# Reading a Helical Binder's Interface: D-alanyl-D-alanine Dipeptidase

The target is D-alanyl-D-alanine dipeptidase.

Target sequence: MKIISDERLLKVPIKDNGEKLVDIKKYCPKVIVRPGAYIKKEGEKYFFKAAFVREGVAKRILVAQDLLPEGYKIILRCGYRPLSLQKKRYLWMYNKLKKKNSDWSKNKLAEETSKCVAPPDIVPPHSTGGAIDISILGANERQLDMGTRLGEFNEKTYTKSKMISSVATNNRSLLIKAMAKAGFVNYPTEWWHWSYGDRYWAAVKKKRYSIYNGL

Starting binder: SLEERVEEIKEKLREAAKTLTEHRLYDLFESYLEALKEEFPDELDDMEKMSIIAYRIYKEFFA

A model of the two together, with the target as the first chain:
């Protein structure tokens, strides 16, 4: 899978199409919202915003949901993320890497941080309402084994990782098939991260413009 | 009194957690939040206030 640099993404022009954020729980009642367990105290006031996505994203989530086997449900872990919360996540990761790698330059730290958390000075995908972090609830009402927890930062989180079990590989394939057919594109380093309408989607689909700006 | 209701909800969720799956417990949690908003409309009159309360309950059971 191709990893597109932040520099290339910044070159994608934006023509926001005016779609509003909608509450996915009202738009698609089968979808389960479980905001990420990693939300820090500073982000607690944004708890309910995780359920919000652009209208075009909501429509495509409904399509993906209908493509899953009977009894399976999409779990939305994060939709819209306010820019202020994204900035806090970026700084947290930057400082974590700085402590582990005291000999790295500022440029190296910024580069490595950006592989994990989109910088706030670009238009972060989640801050457009176009990107979502998701998993799947199985028919037994338990989350499918995806090989890692959502939000880890390691080689096993790569969507096509060969370091995970065959069960997890098959479960990821189920997710990939439904989401791709619904019109989303995946971030190759994060099996849970799917885009529509943002700069990453536009770059992968070779669109002239993204259709969702930062909110 | 809002603080007392929040603690009461936590107690009810702790008891329910003994028998409910995580998915069903989350449904119950959401129903308690809607009731709380209706009971204290002036104190919970914006999304930020509701989010803070929701997260403090949520993190005990789903974090």
């Amino acid at each position: 899978m191709k990893i597109i640099s932040d520099e290339r993404l910044l070159k994608v022009p934006i023509k926001d199409n005016g779609e509003k954020l909608v509450d996915i729980k009202k738009y698609c009642p089968k979808v389960i919202v479980r905001p990420g367990a990693y939300i820090k105290k500073e982000g607690e006031k944004y708890f309910f915003k995780a359920a919000f996505v652009r209208e075009g994203v909501a429509k495509r989530i409904l399509v993906a949901q209908d493509l899953l086997p009977e009894g399976y449900k999409i779990i939305l872990r994060c939709g819209y993320r306010p820019l202020s919360l994204q900035k806090k996540r970026y700084l947290w990761m930057y400082n974590k890497l700085k402590k582990k790698n005291s000999d790295w330059s500022k440029n190296k730290l910024a580069e490595e941080t950006s592989k994990c958390v989109a910088p706030p000075d670009i238009v972060p995908p989640h801050s457009t309402g176009g990107a979502i972090d998701i998993s799947i609830l199985g028919a037994n009402e338990r989350q499918l084994d995806m090989g890692t927890r959502l939000g880890e930062f390691n080689e096993k989180t790569y969507t096509k990782s060969k370091m995970i079990s065959s069960v997890a590989t098959n479960n990821r394939s189920l997710l990939i098939k439904a989401m791709a057919k619904a019109g989303f594109v995946n971030y190759p380093t994060e099996w849970w991260h799917w885009s529509y309408g943002d700069r990453y989607w536009a770059a992968v689909k070779k669109k002239r413009y993204s259709i969702y700006n930062g909110l | 009194s809002l603080e007392e209701r929040v603690e009461e909800i936590k107690e009810k969720l702790r008891e329910a957690a003994k028998t409910l799956t995580e998915h069903r417990l989350y449904d119950l949690f959401e129903s308690y939040l809607e009731a709380l908003k209706e009971e204290f409309p002036d104190e919970l009159d914006d999304m930020e206030k509701m989010s803070i309360i929701a997260y403090r309950i949520y993190k005990e059971f789903f974090a």

Every structure here is a computer model, and every statement about binding is a prediction with no laboratory test behind it.

## Helix 4 beside I39, E44 and F47

The first candidate carries one swap, Y55K, in the binder's helix 4. In the starting design, the side chain of Y55 hydrogen-bonds to the backbone of the target's I39 and rests against I39, E44 and F47.

With Y55K in place, the binder is predicted to hold the target more loosely, by a plain margin. The model gives K55 no position that can be trusted, so its new contacts are unknown. A likely reason is that lysine sets a charge against the nonpolar side chains of I39 and F47. The starting design remains the working design.

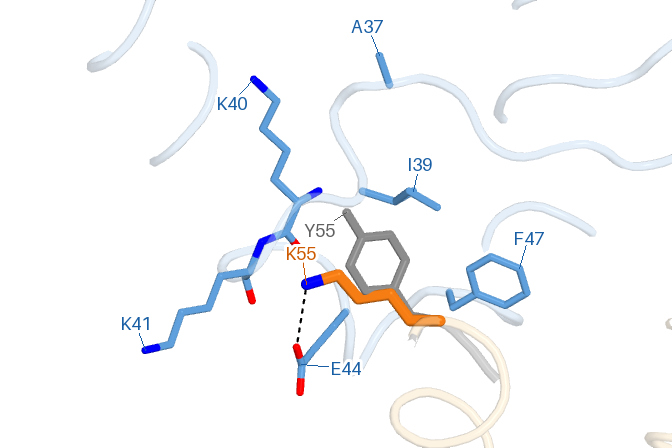
Y55K near the target's I39, E44 and F47, with the old side chain in gray, the new one in orange and the target's residues in blue. Here and below, any dashes link polar atoms that lie close in one sampled model; some don't hold up in repeat predictions, and the text doesn't count them.

## Helix 2 beside L137 and E141

The next candidate is H23I, near the start of the binder's helix 2. H23 lies against the target's I32, L137 and E141. Isoleucine is similar in bulk but has no polar ring.

In the H23I variant, the modelled bond with the target is far stronger than in the working design. The contacts don't explain this. I23 touches only E141, and three neighbors lose bonds: T21 its hydrogen bond to E141, R24 its salt bridge to E141, and Y26 its hydrogen bond to the backbone of V33. Perhaps a nonpolar side chain is simply cheaper to bury here than histidine. H23I is carried forward into the working design.

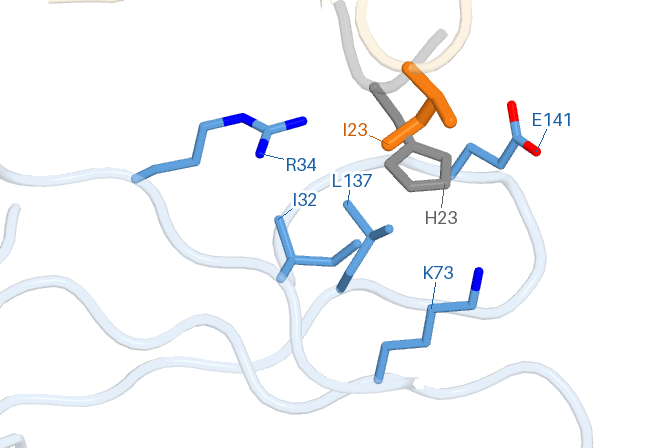
H23I near the target's I32, L137 and E141.

## The target's lysines and R34

Three swaps arrive together in the next candidate: E30R, E48T and S51K. On helix 2, E30 forms a salt bridge with the target's K25. On helix 4, E48 lies along K45, while the side chain of S51 hydrogen-bonds to the backbone of K45 and F48 and rests against K45 and F47.

The predicted affinity of this variant, set against the working design, comes out far behind. None of the three new side chains is placed reliably. Two of them bring positive charge toward target lysines, and repulsion is a reasonable suspect, though the trio can't be separated. The working design is unchanged.

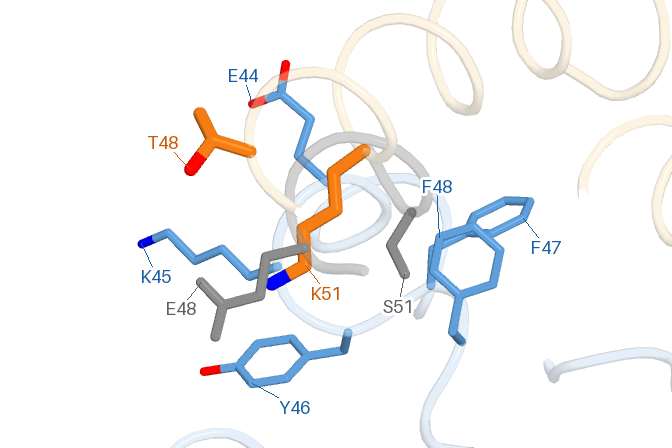
S51K and E48T near the target's K45, F47 and F48.

The following candidate combines E22N, S51Y and Y58D. E22, on helix 2, forms a salt bridge with the target's R34. S51 has the contacts just described. Y58, toward the end of helix 4, lies against R34, P35 and F47, and its side chain hydrogen-bonds to the backbone of P35.

With these three swaps, the binder is expected to grip the target much more loosely. Again the new side chains have no dependable placement. One plausible contribution is that asparagine, being neutral, can't replace glutamate's salt bridge to R34. The swaps are not kept.

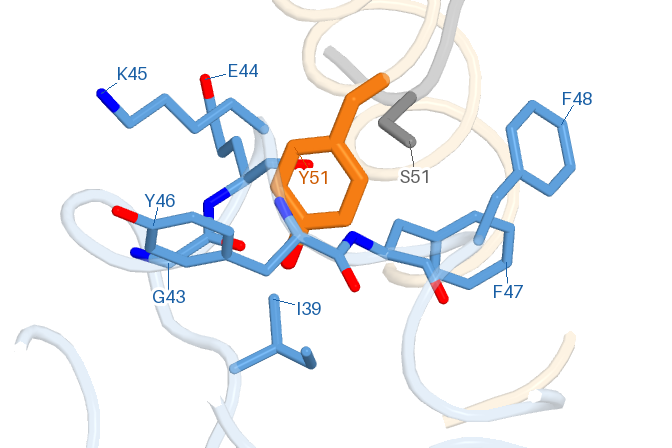
S51Y laid onto the earlier design's pose, near the target's K45, F47 and F48.

## The chain start and the R34 contact

S1M changes the binder's first residue, in a loop. S1 has no lasting contact with the target, which makes this a useful one to guess.

In the S1M variant, the predicted bond with the target is far weaker than in the working design. M1 doesn't settle against the target either. The listed changes are elsewhere: E22 loses its salt bridge to R34, while S51 trades its contact with F47 for one with F48 and adds hydrogen bonds to the backbone of E44 and F47. That mixed exchange doesn't account for so large a drop. S1 stays.

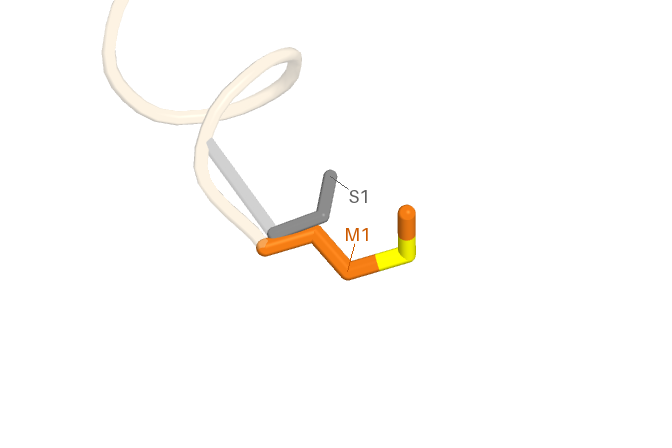
S1M at the start of the binder, with no target residue close enough to be drawn.

Next come E22W and I52K together. E22 holds its salt bridge to the target's R34, and I52, on helix 4, rests against E44 and K45.

The modelled affinity of this variant, set against the working design, comes out far behind. Neither new side chain has a trustworthy position. Tryptophan is large but uncharged, so it can't pair with R34 as glutamate does, which may be part of the loss. I52K may contribute as well. Both swaps are dropped.

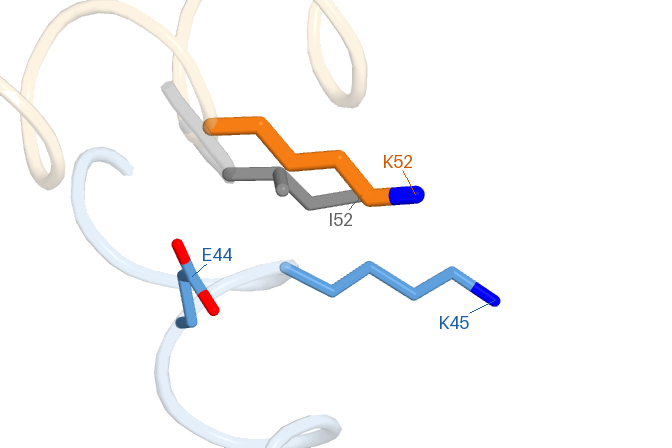
I52K near the target's E44 and K45.

Another candidate joins E22R, A54L and Y58L. E22 again pairs with the target's R34. A54, on helix 4, sits against F47 and F48. Y58 lies against R34, P35 and F47 and hydrogen-bonds through its side chain to the backbone of P35.

With this trio, the binder is predicted to hold the target much more loosely, and the model can't place the new residues with any certainty. Arginine at 22 would face the target's R34 with a like charge, a probable handicap. The shares of A54L and Y58L remain unknown. The working design still differs from the start only by H23I.

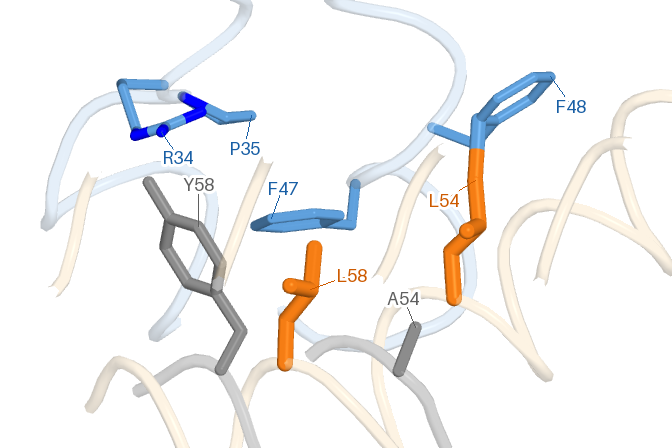
Y58L and A54L near the target's R34, P35, F47 and F48.

## Helix 4 along E44 and K45

This candidate carries E30M, E34K and Y55A. E30 forms its salt bridge with the target's K25, E34 has no lasting target contact, and Y55 lies against I39, K40, E44 and F47.

In this variant, the bond with the target is predicted to be stronger than in the working design, by a plain margin. M30 and K34 make no lasting contact, and A55 keeps only E44 and F47. S51 gains hydrogen bonds to the backbone of E44 and F47 and now rests against F48, but loses its contact with F47 and its hydrogen bond to the backbone of F48. M47 also lets go of F52. The contacts don't clearly explain the gain, and no single swap can claim it. All three are carried forward.

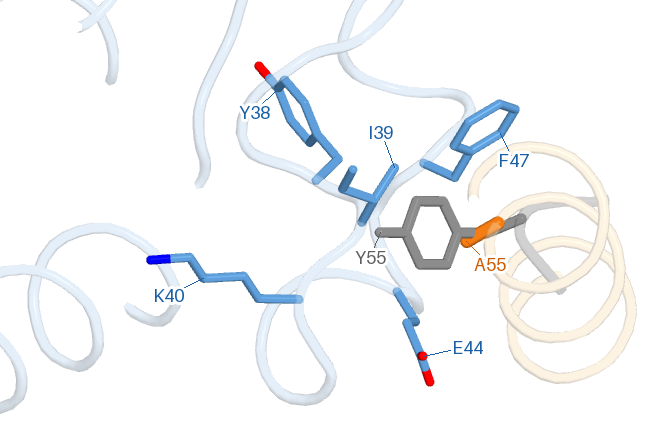
Y55A near the target's I39, K40, E44 and F47.

The next candidate is A17K, E48D and I52E. A17, on helix 1, doesn't engage the target. E48 lies along K45, and I52 rests against E44 and K45.

The predicted affinity of this variant, set against the working design, comes out far behind. K17 finds no partner, while D48 and E52 touch the same target residues as before. F29 gains contact with F47, and L33 with F48, but E22 loses its salt bridge to R34 and R56 loses all contact with E44, including a salt bridge. The new negative charge of E52 beside the target's E44 may be unfavorable. None of the three is kept.

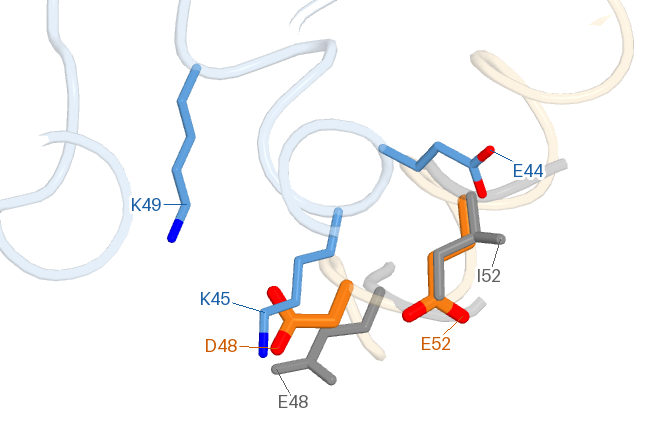
I52E and E48D near the target's E44 and K45.

## F48 and the stretch from G36 to K40

M50F and A63L are tried together. M50, on helix 4, sits against the target's F48. A63, the binder's last residue, only grazes I39.

With both swaps, the binder is predicted to hold the target more tightly, by a plain margin. F50 still meets F48, while L63 now reaches G36, A37, I39 and K40. F29 gains contact with F47, L33 with F48, and the side chain of S51 adds a hydrogen bond to the backbone of Y46. Leucine's larger nonpolar surface is a likely help, but M50F came with it and may share the credit. Both swaps join the working design.

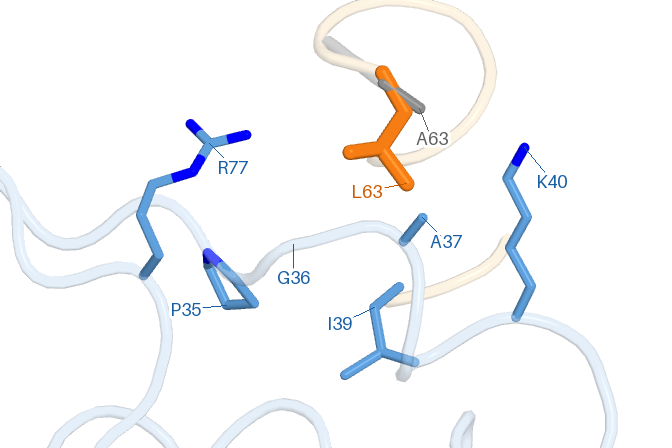
A63L near the target's G36, A37, I39 and K40.

Then come R24K, E48D and I52T. R24 currently has no lasting target contact. E48 lies along K45 and forms a salt bridge with it. I52 rests against E44 and K45.

In this variant, the modelled bond with the target is about as strong as in the working design. K24 remains without a partner, D48 still touches K45 but without the salt bridge, and T52 keeps E44 alone. R24K and E48D preserve charge, which may be why so little changes. The working design stands.

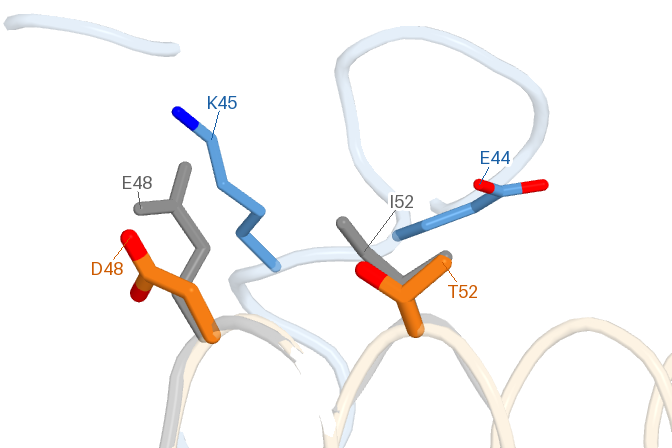
I52T and E48D near the target's E44 and K45.

## Polar and aromatic contacts of helices 2 and 4

S51H, R56N and Y58S all fall on helix 4. The side chain of S51 hydrogen-bonds to the backbone of the target's E44, K45, Y46 and F47, and rests against K45 and F48. R56 forms a salt bridge with E44. Y58 lies against R34, P35, I39 and F47 and hydrogen-bonds to the backbone of P35.

The expected affinity of this variant, set against the working design, comes out far behind, with no reliable placement for the new side chains. Neutral asparagine can't form R56's salt bridge to E44, one probable cost among three inseparable swaps. None is adopted.

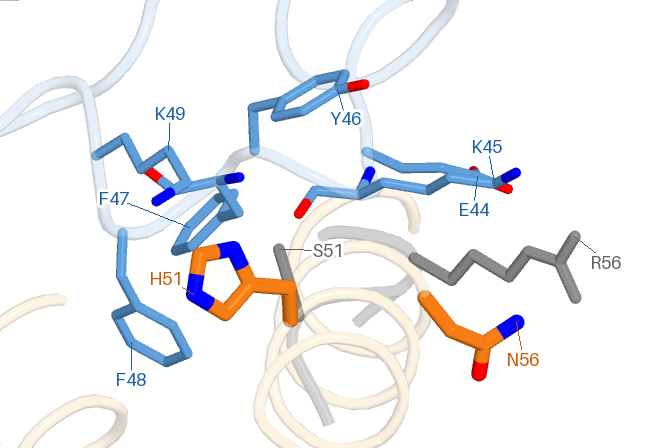
S51H and R56N near the target's E44, K45, F47 and F48.

The next candidate has Y26F, A55S and L63K. Y26, on helix 2, rests against R34. A55 touches E44 and F47, and L63 covers G36, A37, I39 and K40.

With these swaps, the binder is predicted to hold the target much more loosely. F26 keeps R34, and S55 keeps both partners while its side chain gains a hydrogen bond to the backbone of Y38. K63, however, only skims I39 and R77, and S51 loses its bond to the backbone of Y46. Trading leucine's nonpolar contacts for a charge near the target's R77 is a likely cause. The swaps are left out.

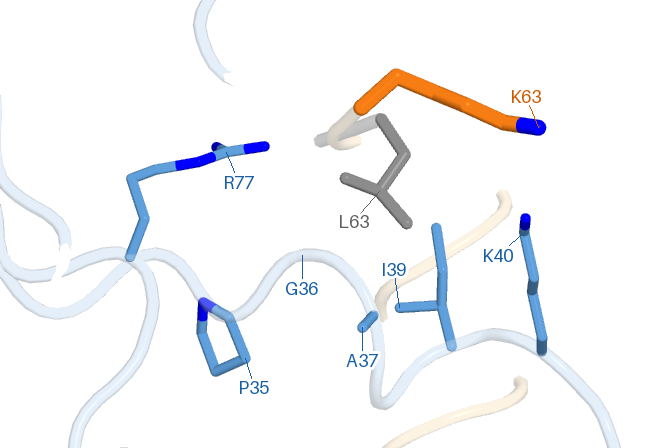
L63K near the target's G36, A37, I39, K40 and R77.

E22S, F29K and K59R follow. E22 pairs with the target's R34, F29 rests against F47, and K59, near the end of helix 4, touches I39 and K40 and forms a salt bridge with E44.

In this variant, the predicted bond with the target is far weaker than in the working design, and the new side chains can't be placed dependably. Lysine at 29 would replace an aromatic partner of F47 with a charge, a plausible loss, but the other two swaps may matter equally. The working design is unchanged.

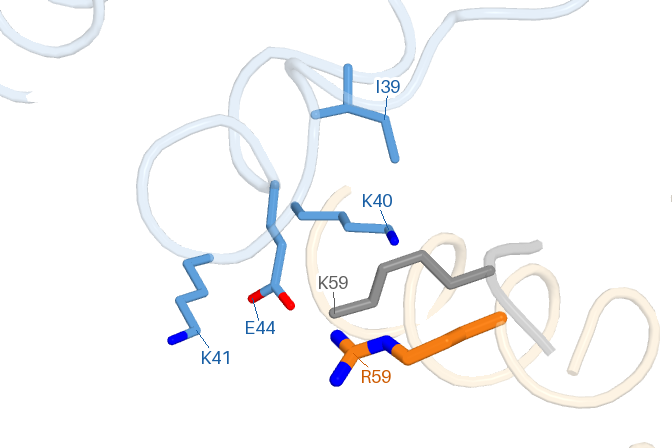
K59R laid onto the earlier design's pose, near the target's I39, K40 and E44.

## The chain start, K45 and I39

S1M returns, now with E48D. S1 has no lasting target contact, and E48 touches K45 and forms a salt bridge with it.

The predicted affinity of this variant, set against the working design, comes out about even. M1 remains unattached, and D48 touches K45 without the salt bridge. L33 loses F48, and S51 its bond to the backbone of Y46. The contacts don't show why S1M looked so costly in the earlier background and not here. Neither swap is carried forward.

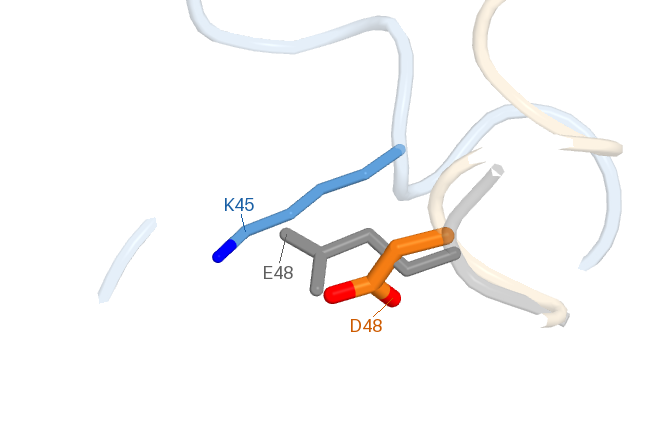
E48D near the target's K45.

The next candidate is A55Y, K59R and L63K. A55 touches the target's E44 and F47, K59 touches I39 and K40 and pairs with E44, and L63 covers G36, A37, I39 and K40.

With this trio, the binder is predicted to hold the target much more loosely. Y55 hydrogen-bonds through its side chain to the backbone of I39 and rests against I39, E44 and F47. R59 settles on nothing, and K63 only grazes R34, A37 and R77. R24 gains a salt bridge to E141 and Y26 a contact with V33, while Y58 loses I39. The lost nonpolar contacts of L63 probably outweigh these gains. The swaps are not kept.

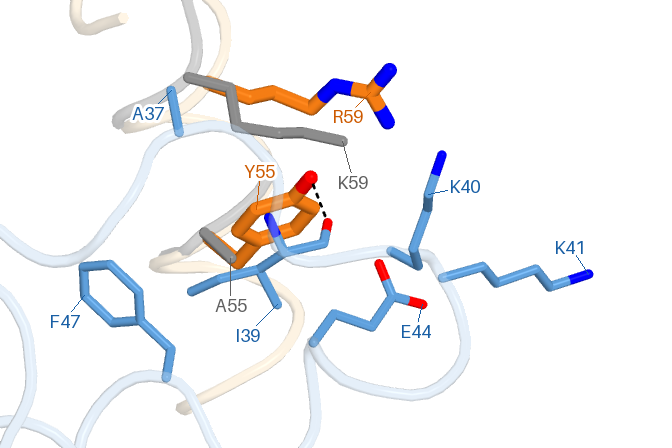
A55Y and K59R near the target's I39, K40, E44 and F47.

## What this target wants from a binder

The overall best is therefore the working design with H23I, E30M, E34K, Y55A, M50F and A63L, predicted to bind far better than the start.

Final binder: SLEERVEEIKEKLREAAKTLTEIRLYDLFMSYLKALKEEFPDELDDMEKFSIIAARIYKEFFL

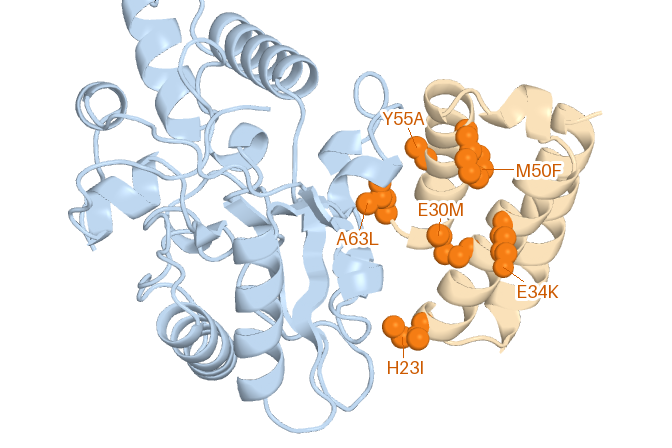
The whole final complex, with the target in pale blue, the binder in pale orange and the side chains that differ from the start as orange spheres.

The predictions favor a nonpolar center. F29, L33, M47, F50 and A54 gather around the target's F47 and F48, and L63 covers the stretch from G36 to K40. Lysine at 63 appears only in two much weaker candidates, though never alone. At 23, isoleucine is clearly favored over histidine, by a swap tested singly.

Around this center, charges should oppose the target's. Glutamate at 22 suits R34: asparagine, tryptophan, arginine and serine all appear in much weaker groups. R56 and K59 pair with E44, and an acidic residue at 48 suits K45, where aspartate twice comes out about even. The salt bridge from E30 to K25 seems dispensable, since methionine there belongs to an improved group.

S51 and Y58 are best left alone, as every group that changes either is predicted to be much weaker. At 55, lysine is unfavorable by itself, while alanine belongs to an improved group. At 52, a nonpolar or small neutral residue looks safer than a charged one.

Above all, the predictions advise against setting a charge on the nonpolar patch or a like charge beside the target's own. Where swaps came together, these remain leads to test one at a time.